Q: A phenylalanine, with a second one right beside it, marks the site on this target, an HTH cro/C1-type domain-containing protein.

Its sequence is: MGRMVRTPLTPEERERGERLGLLLREARGGRSMAEVAAAAGVSAETLRKIETGRAPTPAFFTVAALAGALGLSMDDLVARCALVPV

The starting 84-residue minibinder is: SEPEERFLALYERFKKEGKFSAFWAAEGVKELLENREEMLERYSPEDIDREMEIVRSFKGLDDKDKEIILAILRRMKRLVEERS

Folding the sequences together gives this model.
Amino acid sequence: MGRMVRTPLTPEERERGERLGLLLREARGGRSMAEVAAAAGVSAETLRKIETGRAPTPAFFTVAALAGALGLSMDDLVARCALVPV
Amino acid sequence: SEPEERFLALYERFKKEGKFSAFWAAEGVKELLENREEMLERYSPEDIDREMEIVRSFKGLDDKDKEIILAILRRMKRLVEERS
Repeated sequence: MGRMVRTPLTPEERERGERLGLLLREARGGRSMAEVAAAAGVSAETLRKIETGRAPTPAFFTVAALAGALGLSMDDLVARCALVPV
Repeated sequence: SEPEERFLALYERFKKEGKFSAFWAAEGVKELLENREEMLERYSPEDIDREMEIVRSFKGLDDKDKEIILAILRRMKRLVEERS
């Protein structure tokens, strides 16, 4: 018996994840992924997936650690990634 | 427990309301609760202190909701401390 695979990503989640990834990639600039990932305490593979939109719904505290390593605030990231009014 | 019940009620309220920033933060804490045994093996009290400071500074949560979330994180910090 197999479980039904995953709830599909919504367009909003995908777009938000792509925007977040681009923002993190821009903030990283010339620093390597390995360097930033180590500073944030995450794997370089995780950072790569987030930056390329392949992990478009990363956990809050994972993103918070990356933001800290890059000198960004979570509040700025939320404001710049938000596509859906609340 | 009382703190967990309060937090889960908050989580369900945020999920229903659909406000991204608040729900995202609460989902982060819910993941810690769901993965308690792994958290206890991997986290130091300092890791949890950093998470608490992230919550304290985050403007996506109002102060009342932060108090509920911080109570959960303080409890998790005590559990990590007791493991040593």

How do they meet?

A: That residue, target Phe60, touches binder Trp24, Ala25, Ile54 and Phe58. Next door, target Phe61 meets the binder's second and fourth helices, while a binder loop reaches target Asp75. All structures and binding effects here are computed, not measured, and may be mistaken.

Q: Binder Phe20, in the second helix, rests against target Arg16. What does F20W do?

A: The modelled interface improves, and this variant becomes the working design. Trp20 keeps the Arg16 contact and also reaches target Val78, probably because its larger ring spans more of the surface.

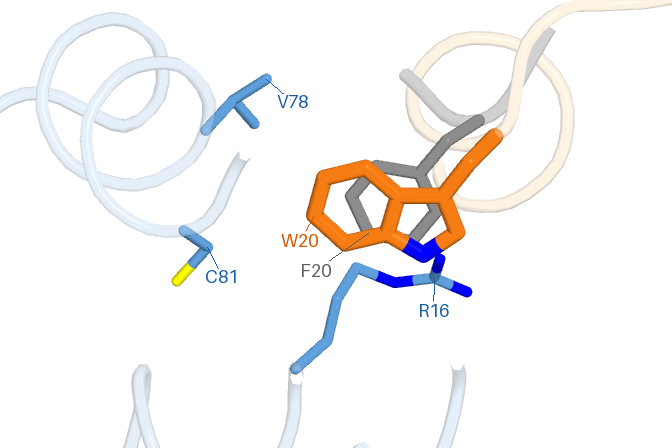
F20W beside target Arg16, Val78 and Cys81, with the old side chain gray, the new one orange and target residues blue. Here and below, any dashes link polar atoms that lie close in one sampled model; some don't hold up in repeat predictions, and the text doesn't count them.

Q: What about E31K+E51D+V55A+K59Y? Binder Glu31 grazes target Ala59, Glu51 and Val55 touch target Phe61, and Lys59 makes a backbone hydrogen bond to target Asp75.

A: Predicted affinity decreases sharply. The binder shifts and Ala55 loses Phe61, while the other substituted positions keep their partners. Less nonpolar cover for that ring may contribute, but no single substitution can be blamed.

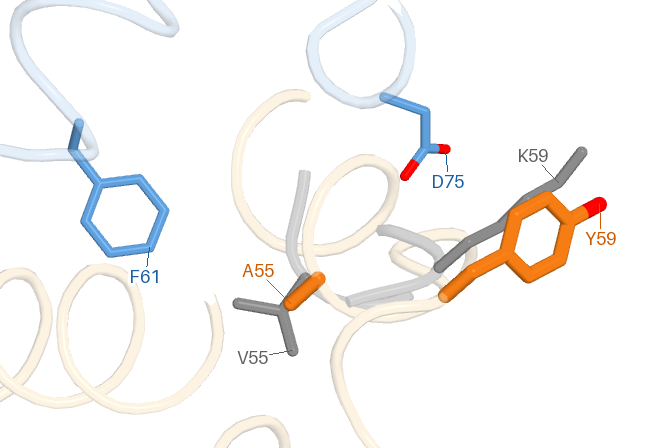
K59Y and V55A, shown with target Phe61 and Asp75.

Q: Binder Ser57, in the fourth helix, only brushes target Asp75. How does S57G fare?

A: Predicted binding is essentially unchanged, and the working design keeps serine. Glycine brushes Asp75 too, suggesting that the serine side chain adds little there.

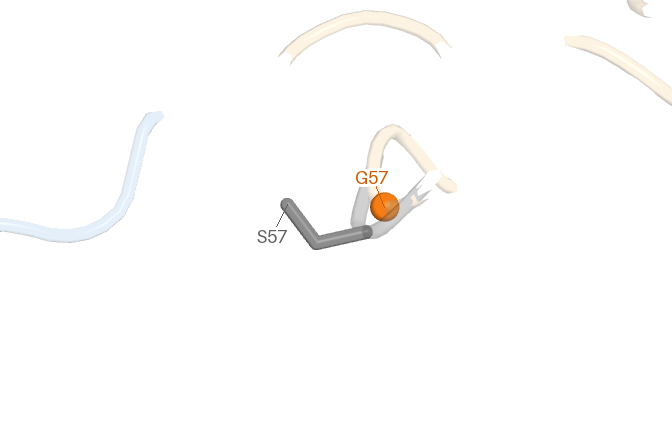
S57G, with no target residue near enough to draw.

Q: And V29M+E51F+I54N+V55M? All the original binder residues touch target Phe61, and Ile54 also meets target Phe60 and Ala64.

A: This variant ranks far worse. Phe51 and Met55 lie against Phe61, with Met55 also reaching Phe60, but Met29 hardly meets Phe61 and Asn54 retains only Ala64. A polar amide probably replaces isoleucine poorly beside aromatic rings, though its effect is not isolated.

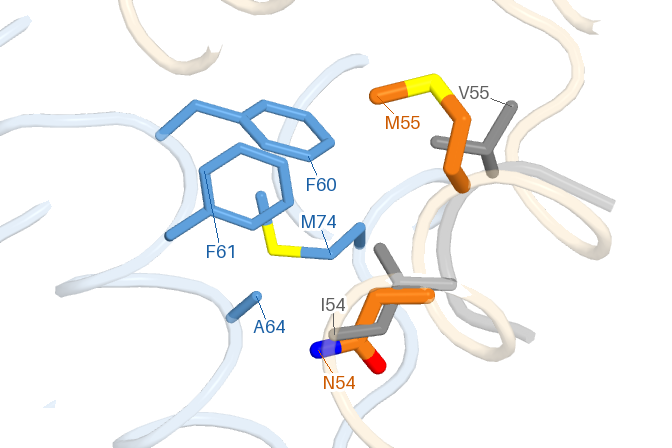
I54N and V55M among target Phe60, Phe61, Ala64 and Met74.

Q: Binder Val29 and Leu32 contact target Phe61, Glu31 skims target Ala59, and loop residue Phe58 sits against target Phe60, Met74, Asp75 and Val78. What follows from V29T+E31D+L32M+F58V?

A: Predicted binding is greatly reduced, and the binder cannot be placed reliably. Losing the Phe58 ring is a plausible cause, since valine has much less reach, but the other substitutions may share responsibility.

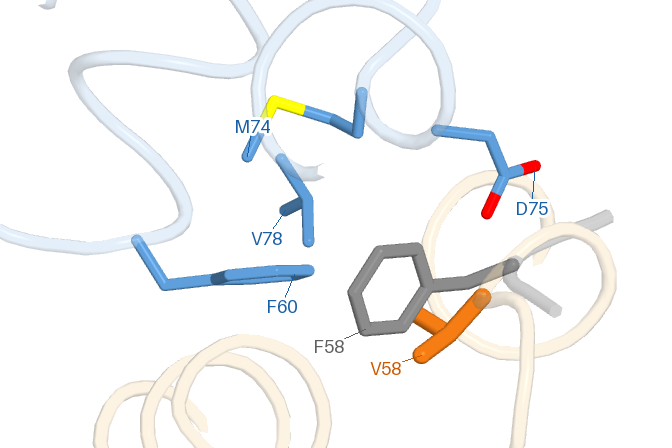
F58V overlaid on the working design's pose, with target Phe60, Met74, Asp75 and Val78.

Q: What does S57A do where binder Ser57 lightly touches target Asp75?

A: The variant is predicted to bind far more weakly, with no dependable bound arrangement. The contacts do not explain this, especially as glycine is tolerated here.

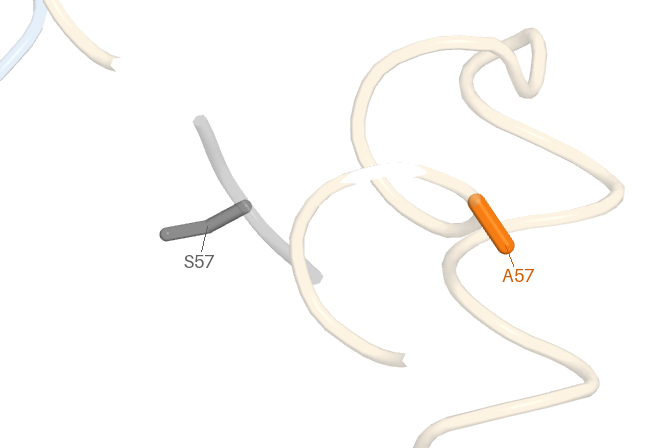
S57A superimposed on the working design's pose, with no target residue within drawing range.

Q: Binder Lys59 leans on target Asp75 and hydrogen-bonds to it through the backbone. What happens with K59S?

A: It ranks about the same and is not adopted. Ser59 keeps the backbone bond and adds another hydrogen bond to Asp75, as suits a hydroxyl near a carboxylate. However, binder Phe58 loses its Asp75 contact, so gains and losses may cancel.

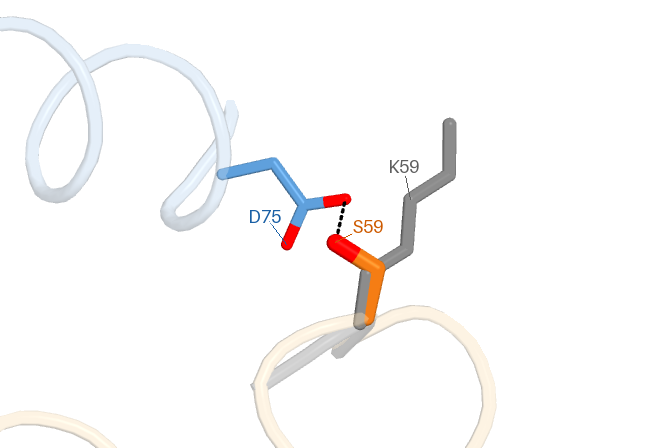
K59S next to target Asp75.

Q: And E31A, given binder Glu31's glancing contact with target Ala59?

A: Predicted affinity holds roughly level, and glutamate stays. Ala31 has no persistent target contact, so that light touch appears dispensable.

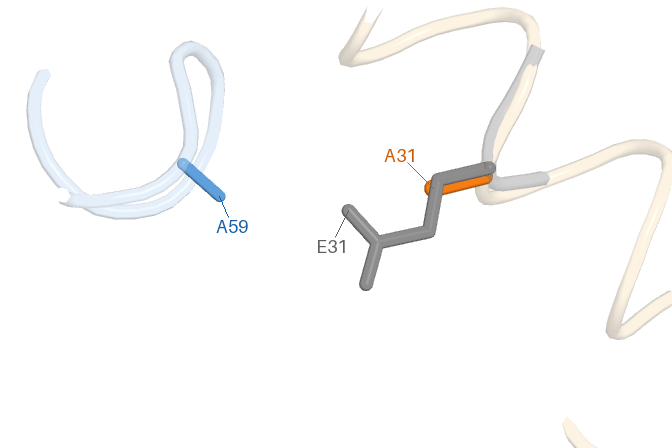
E31A alongside target Ala59.

Q: F58N replaces the binder ring that lies against target Phe60, Met74, Asp75 and Val78. What is the result?

A: The modelled interface deteriorates severely, leaving no trustworthy placement. Here the substitution stands alone, and the likely reason is that a small polar amide cannot cover this mostly nonpolar patch as phenylalanine does.

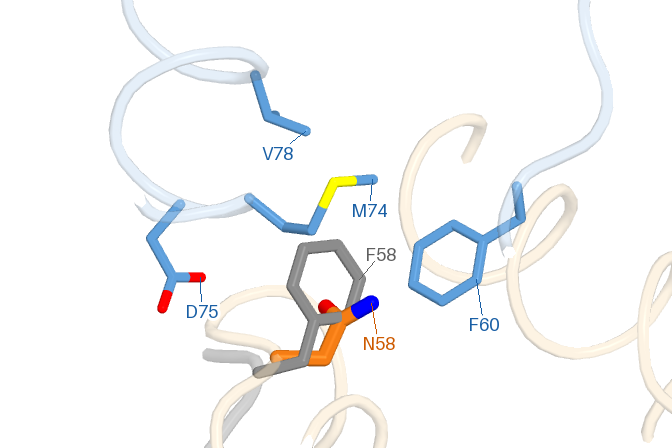
F58N laid over the working design's pose, near target Phe60, Met74, Asp75 and Val78.

Q: How about W20F+E51K+V55T+K59R? Binder Trp20 meets target Arg16 and Val78, Glu51 and Val55 meet target Phe61, and Lys59 meets target Asp75.

A: It ranks much worse, and its bound position is uncertain. Restoring Phe20 presumably gives up the earlier gain, but the starting design docks with that residue, so the other substitutions probably matter too. Thr55, for instance, puts a hydroxyl at a nonpolar contact.

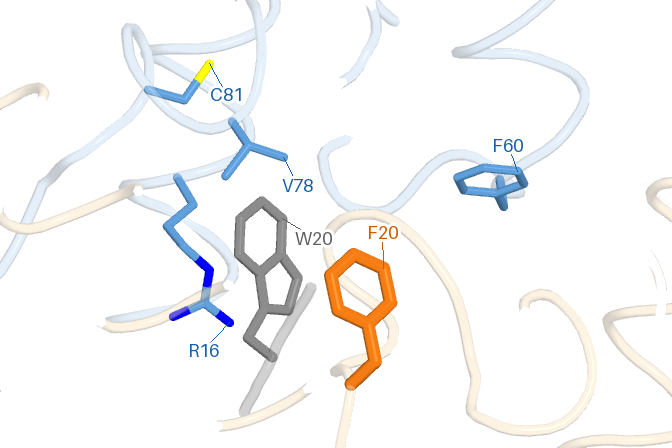
W20F with target Arg16, Phe60, Val78 and Cys81.

Q: Binder Glu51, Ile54 and Phe58 between them cover the target's paired phenylalanines, with Ser57 just reaching target Asp75. What comes of E51M+I54F+S57T+F58H?

A: Predicted affinity decreases steeply as the binder moves. Met51 keeps target Phe61 and Phe54 meets target Phe60 and Met74, but Thr57 and His58 have no lasting contact. Binder Ser21 and Val55 lose their packing, and the backbone bond to Asp75 disappears. Extra bulk at 54 and a more polar ring at 58 could both disturb the fit.

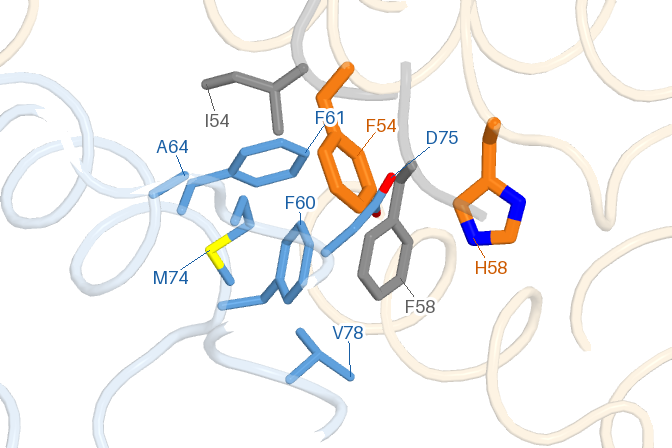
I54F and F58H amid target Phe60, Phe61, Ala64, Met74, Asp75 and Val78.

Q: And W20T+V29I+E51L+I72F? Binder Trp20 spans target Arg16 and Val78, Val29 and Glu51 touch target Phe61, and Ile72, in the fifth helix, has no regular target partner.

A: The modelled interface deteriorates greatly. Ile29 and Leu51 retain Phe61 and Phe72 stays unengaged, but Thr20 merely grazes target Pro85. In the shifted complex, binder Lys19 forms a salt bridge with target Glu13 and binder Trp24 reaches target Leu83. Yet binder Ser21 and Trp24 leave Val78, and Leu32 leaves Phe61. The new contacts apparently cannot replace the original packing.

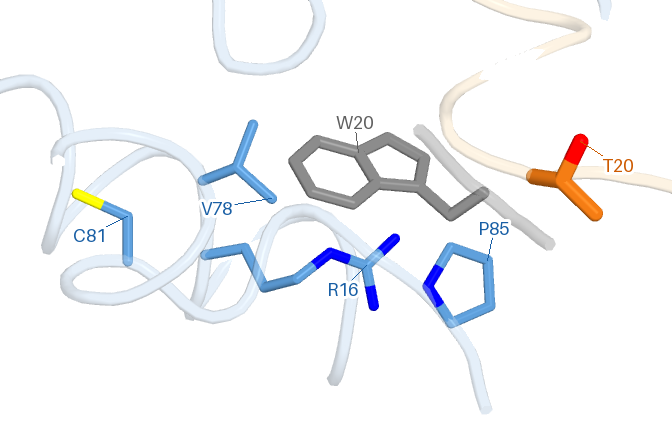
W20T with target Arg16, Val78, Cys81 and Pro85.

Q: Binder Lys19, Ile48 and Ile68 make no consistent target contact, and Ser57 skims target Asp75. What does K19S+I48L+S57A+I68V do?

A: Predicted binding is much reduced, with no reliable docking. S57A has that effect alone and may suffice here, though altered packing within the binder is also possible.

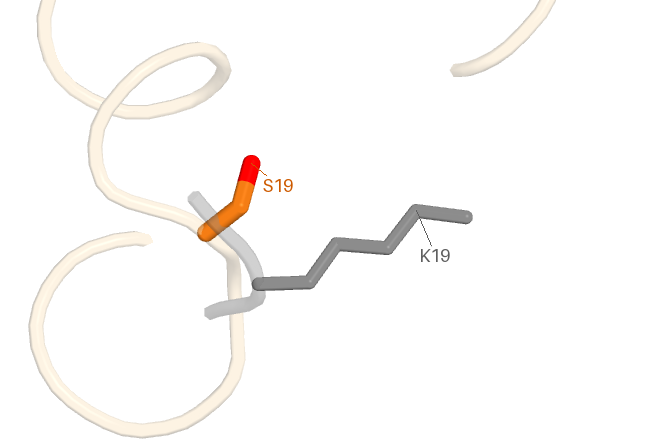
K19S placed on the working design's pose, with no target residue close enough to show.

Q: Binder Ser21 sits against target Val78. How does S21A compare?

A: It ranks about equally, so the working design stays as it is. Ala21 also touches Val78, suggesting that this contact needs no hydroxyl.

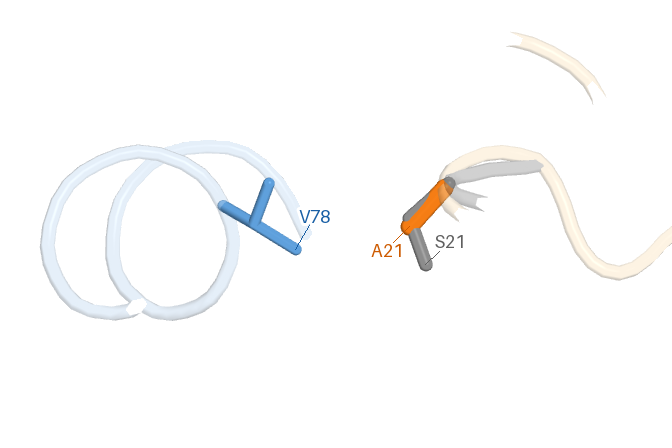
S21A beside target Val78.

Q: What about S21G+E51K+K59S+G60P? Binder Ser21 touches target Val78, Glu51 touches target Phe61, Lys59 bonds to target Asp75, and Gly60 brushes that same aspartate.

A: Predicted affinity increases, making this the working design. Gly21 only skims Val78, Lys51 keeps Phe61, Ser59 adds a hydrogen bond to Asp75, and Pro60 grazes Asp75 and Val78. Binder Trp24 gains target Leu20, while Phe58 lets go of Asp75. Proline may steady the loop, and glycine may give Trp24 room to settle. K59S alone makes little difference, and the others are not isolated, so the credit belongs to the combination.

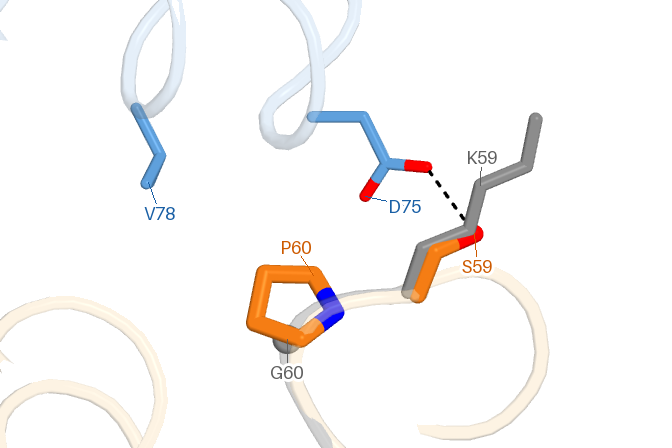
K59S and G60P near target Asp75 and Val78.

Q: From there, what does E27D+S57D+F58Y+P60A do? Binder Glu27 has no stable target contact, Ser57 and Pro60 lie lightly on target Asp75, and Phe58 covers target Phe60, Met74 and Val78.

A: This variant is predicted to bind much more weakly, and no convincing complex emerges. Tyrosine may push a hydroxyl into the nonpolar patch, Asp57 may repel target Asp75, or the loop may loosen without proline. These possibilities cannot be separated.

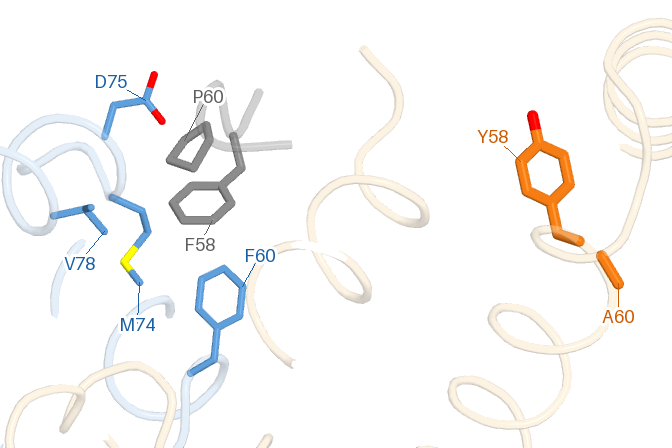
F58Y and P60A overlaid on the working design's pose, with target Phe60, Met74, Asp75 and Val78.

Q: Binder Trp20 now rests on target Arg16, Val78 and Cys81. Binder Gly21 and Pro60 skim Val78, and Glu31 skims target Ala59. How does W20P+G21S+E31D+P60G fare?

A: It ranks far worse. Pro20 meets target Val84 instead, Ser21 scarcely reaches Val78, and Asp31 and Gly60 make no sustained contact. Binder Trp24 trades target Leu20 for Ala59. Replacing a broad ring with proline, which can also distort a helix, probably contributes.

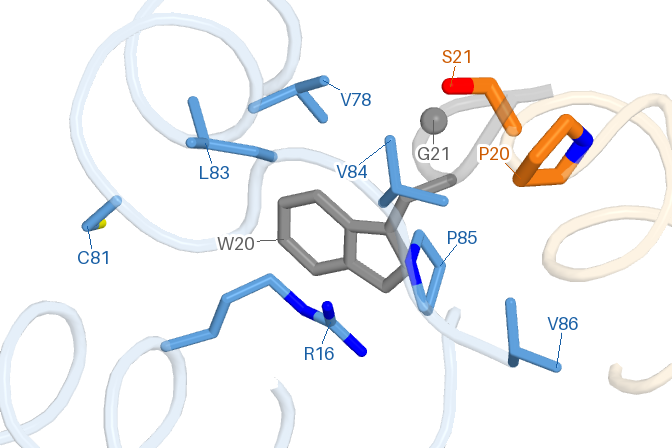
W20P and G21S with target Arg16, Val78, Cys81 and Leu83 through Val86.

Q: Which design comes out best overall?

A: The one carrying F20W+S21G+E51K+K59S+G60P, which ranks far better than the start and has a confidently modelled interface.

Its sequence is: SEPEERFLALYERFKKEGKWGAFWAAEGVKELLENREEMLERYSPEDIDRKMEIVRSFSPLDDKDKEIILAILRRMKRLVEERS

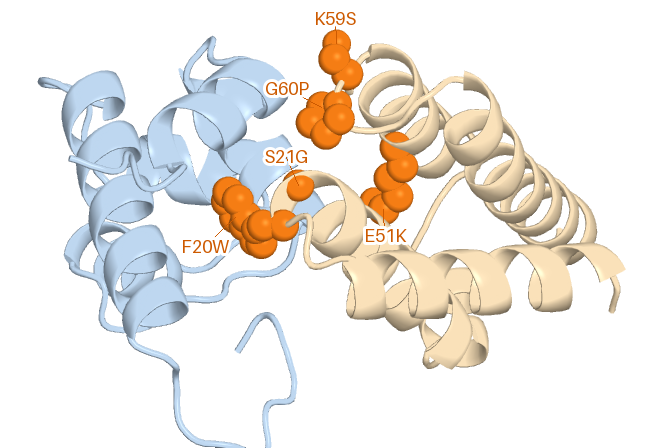
The whole final complex, with the target pale blue, the binder pale orange and side chains that differ from the start as orange spheres.

Q: So what does this target want from a binder?

A: The predictions favor large aromatic side chains over its nonpolar surface. Binder Trp20 covers target Arg16, Val78 and Cys81, and binder Phe58 covers target Phe60, Met74 and Val78. Single substitutions support both choices. Binder Trp24, never varied, lies against target Leu20, Phe60, Val63, Met74 and Val78, and hydrogen-bonds to the backbone of target Pro58.

Around the target's phenylalanines, the favored design uses aliphatic residues: binder Ala25 and Ile54 against Phe60, and Val29, Leu32 and Val55 against Phe61. Binder position 51 touches that ring with either charge. At target Asp75, it keeps a backbone hydrogen bond from binder position 59, with Ser59 and Pro60 favored in combination with Gly21 and Lys51.

The predictions argue against asparagine at binder position 58 and, for unclear reasons, alanine at 57. Less certainly, because those substitutions come in groups, they discourage small residues at 20 and smaller or more polar ones at 54 and 55.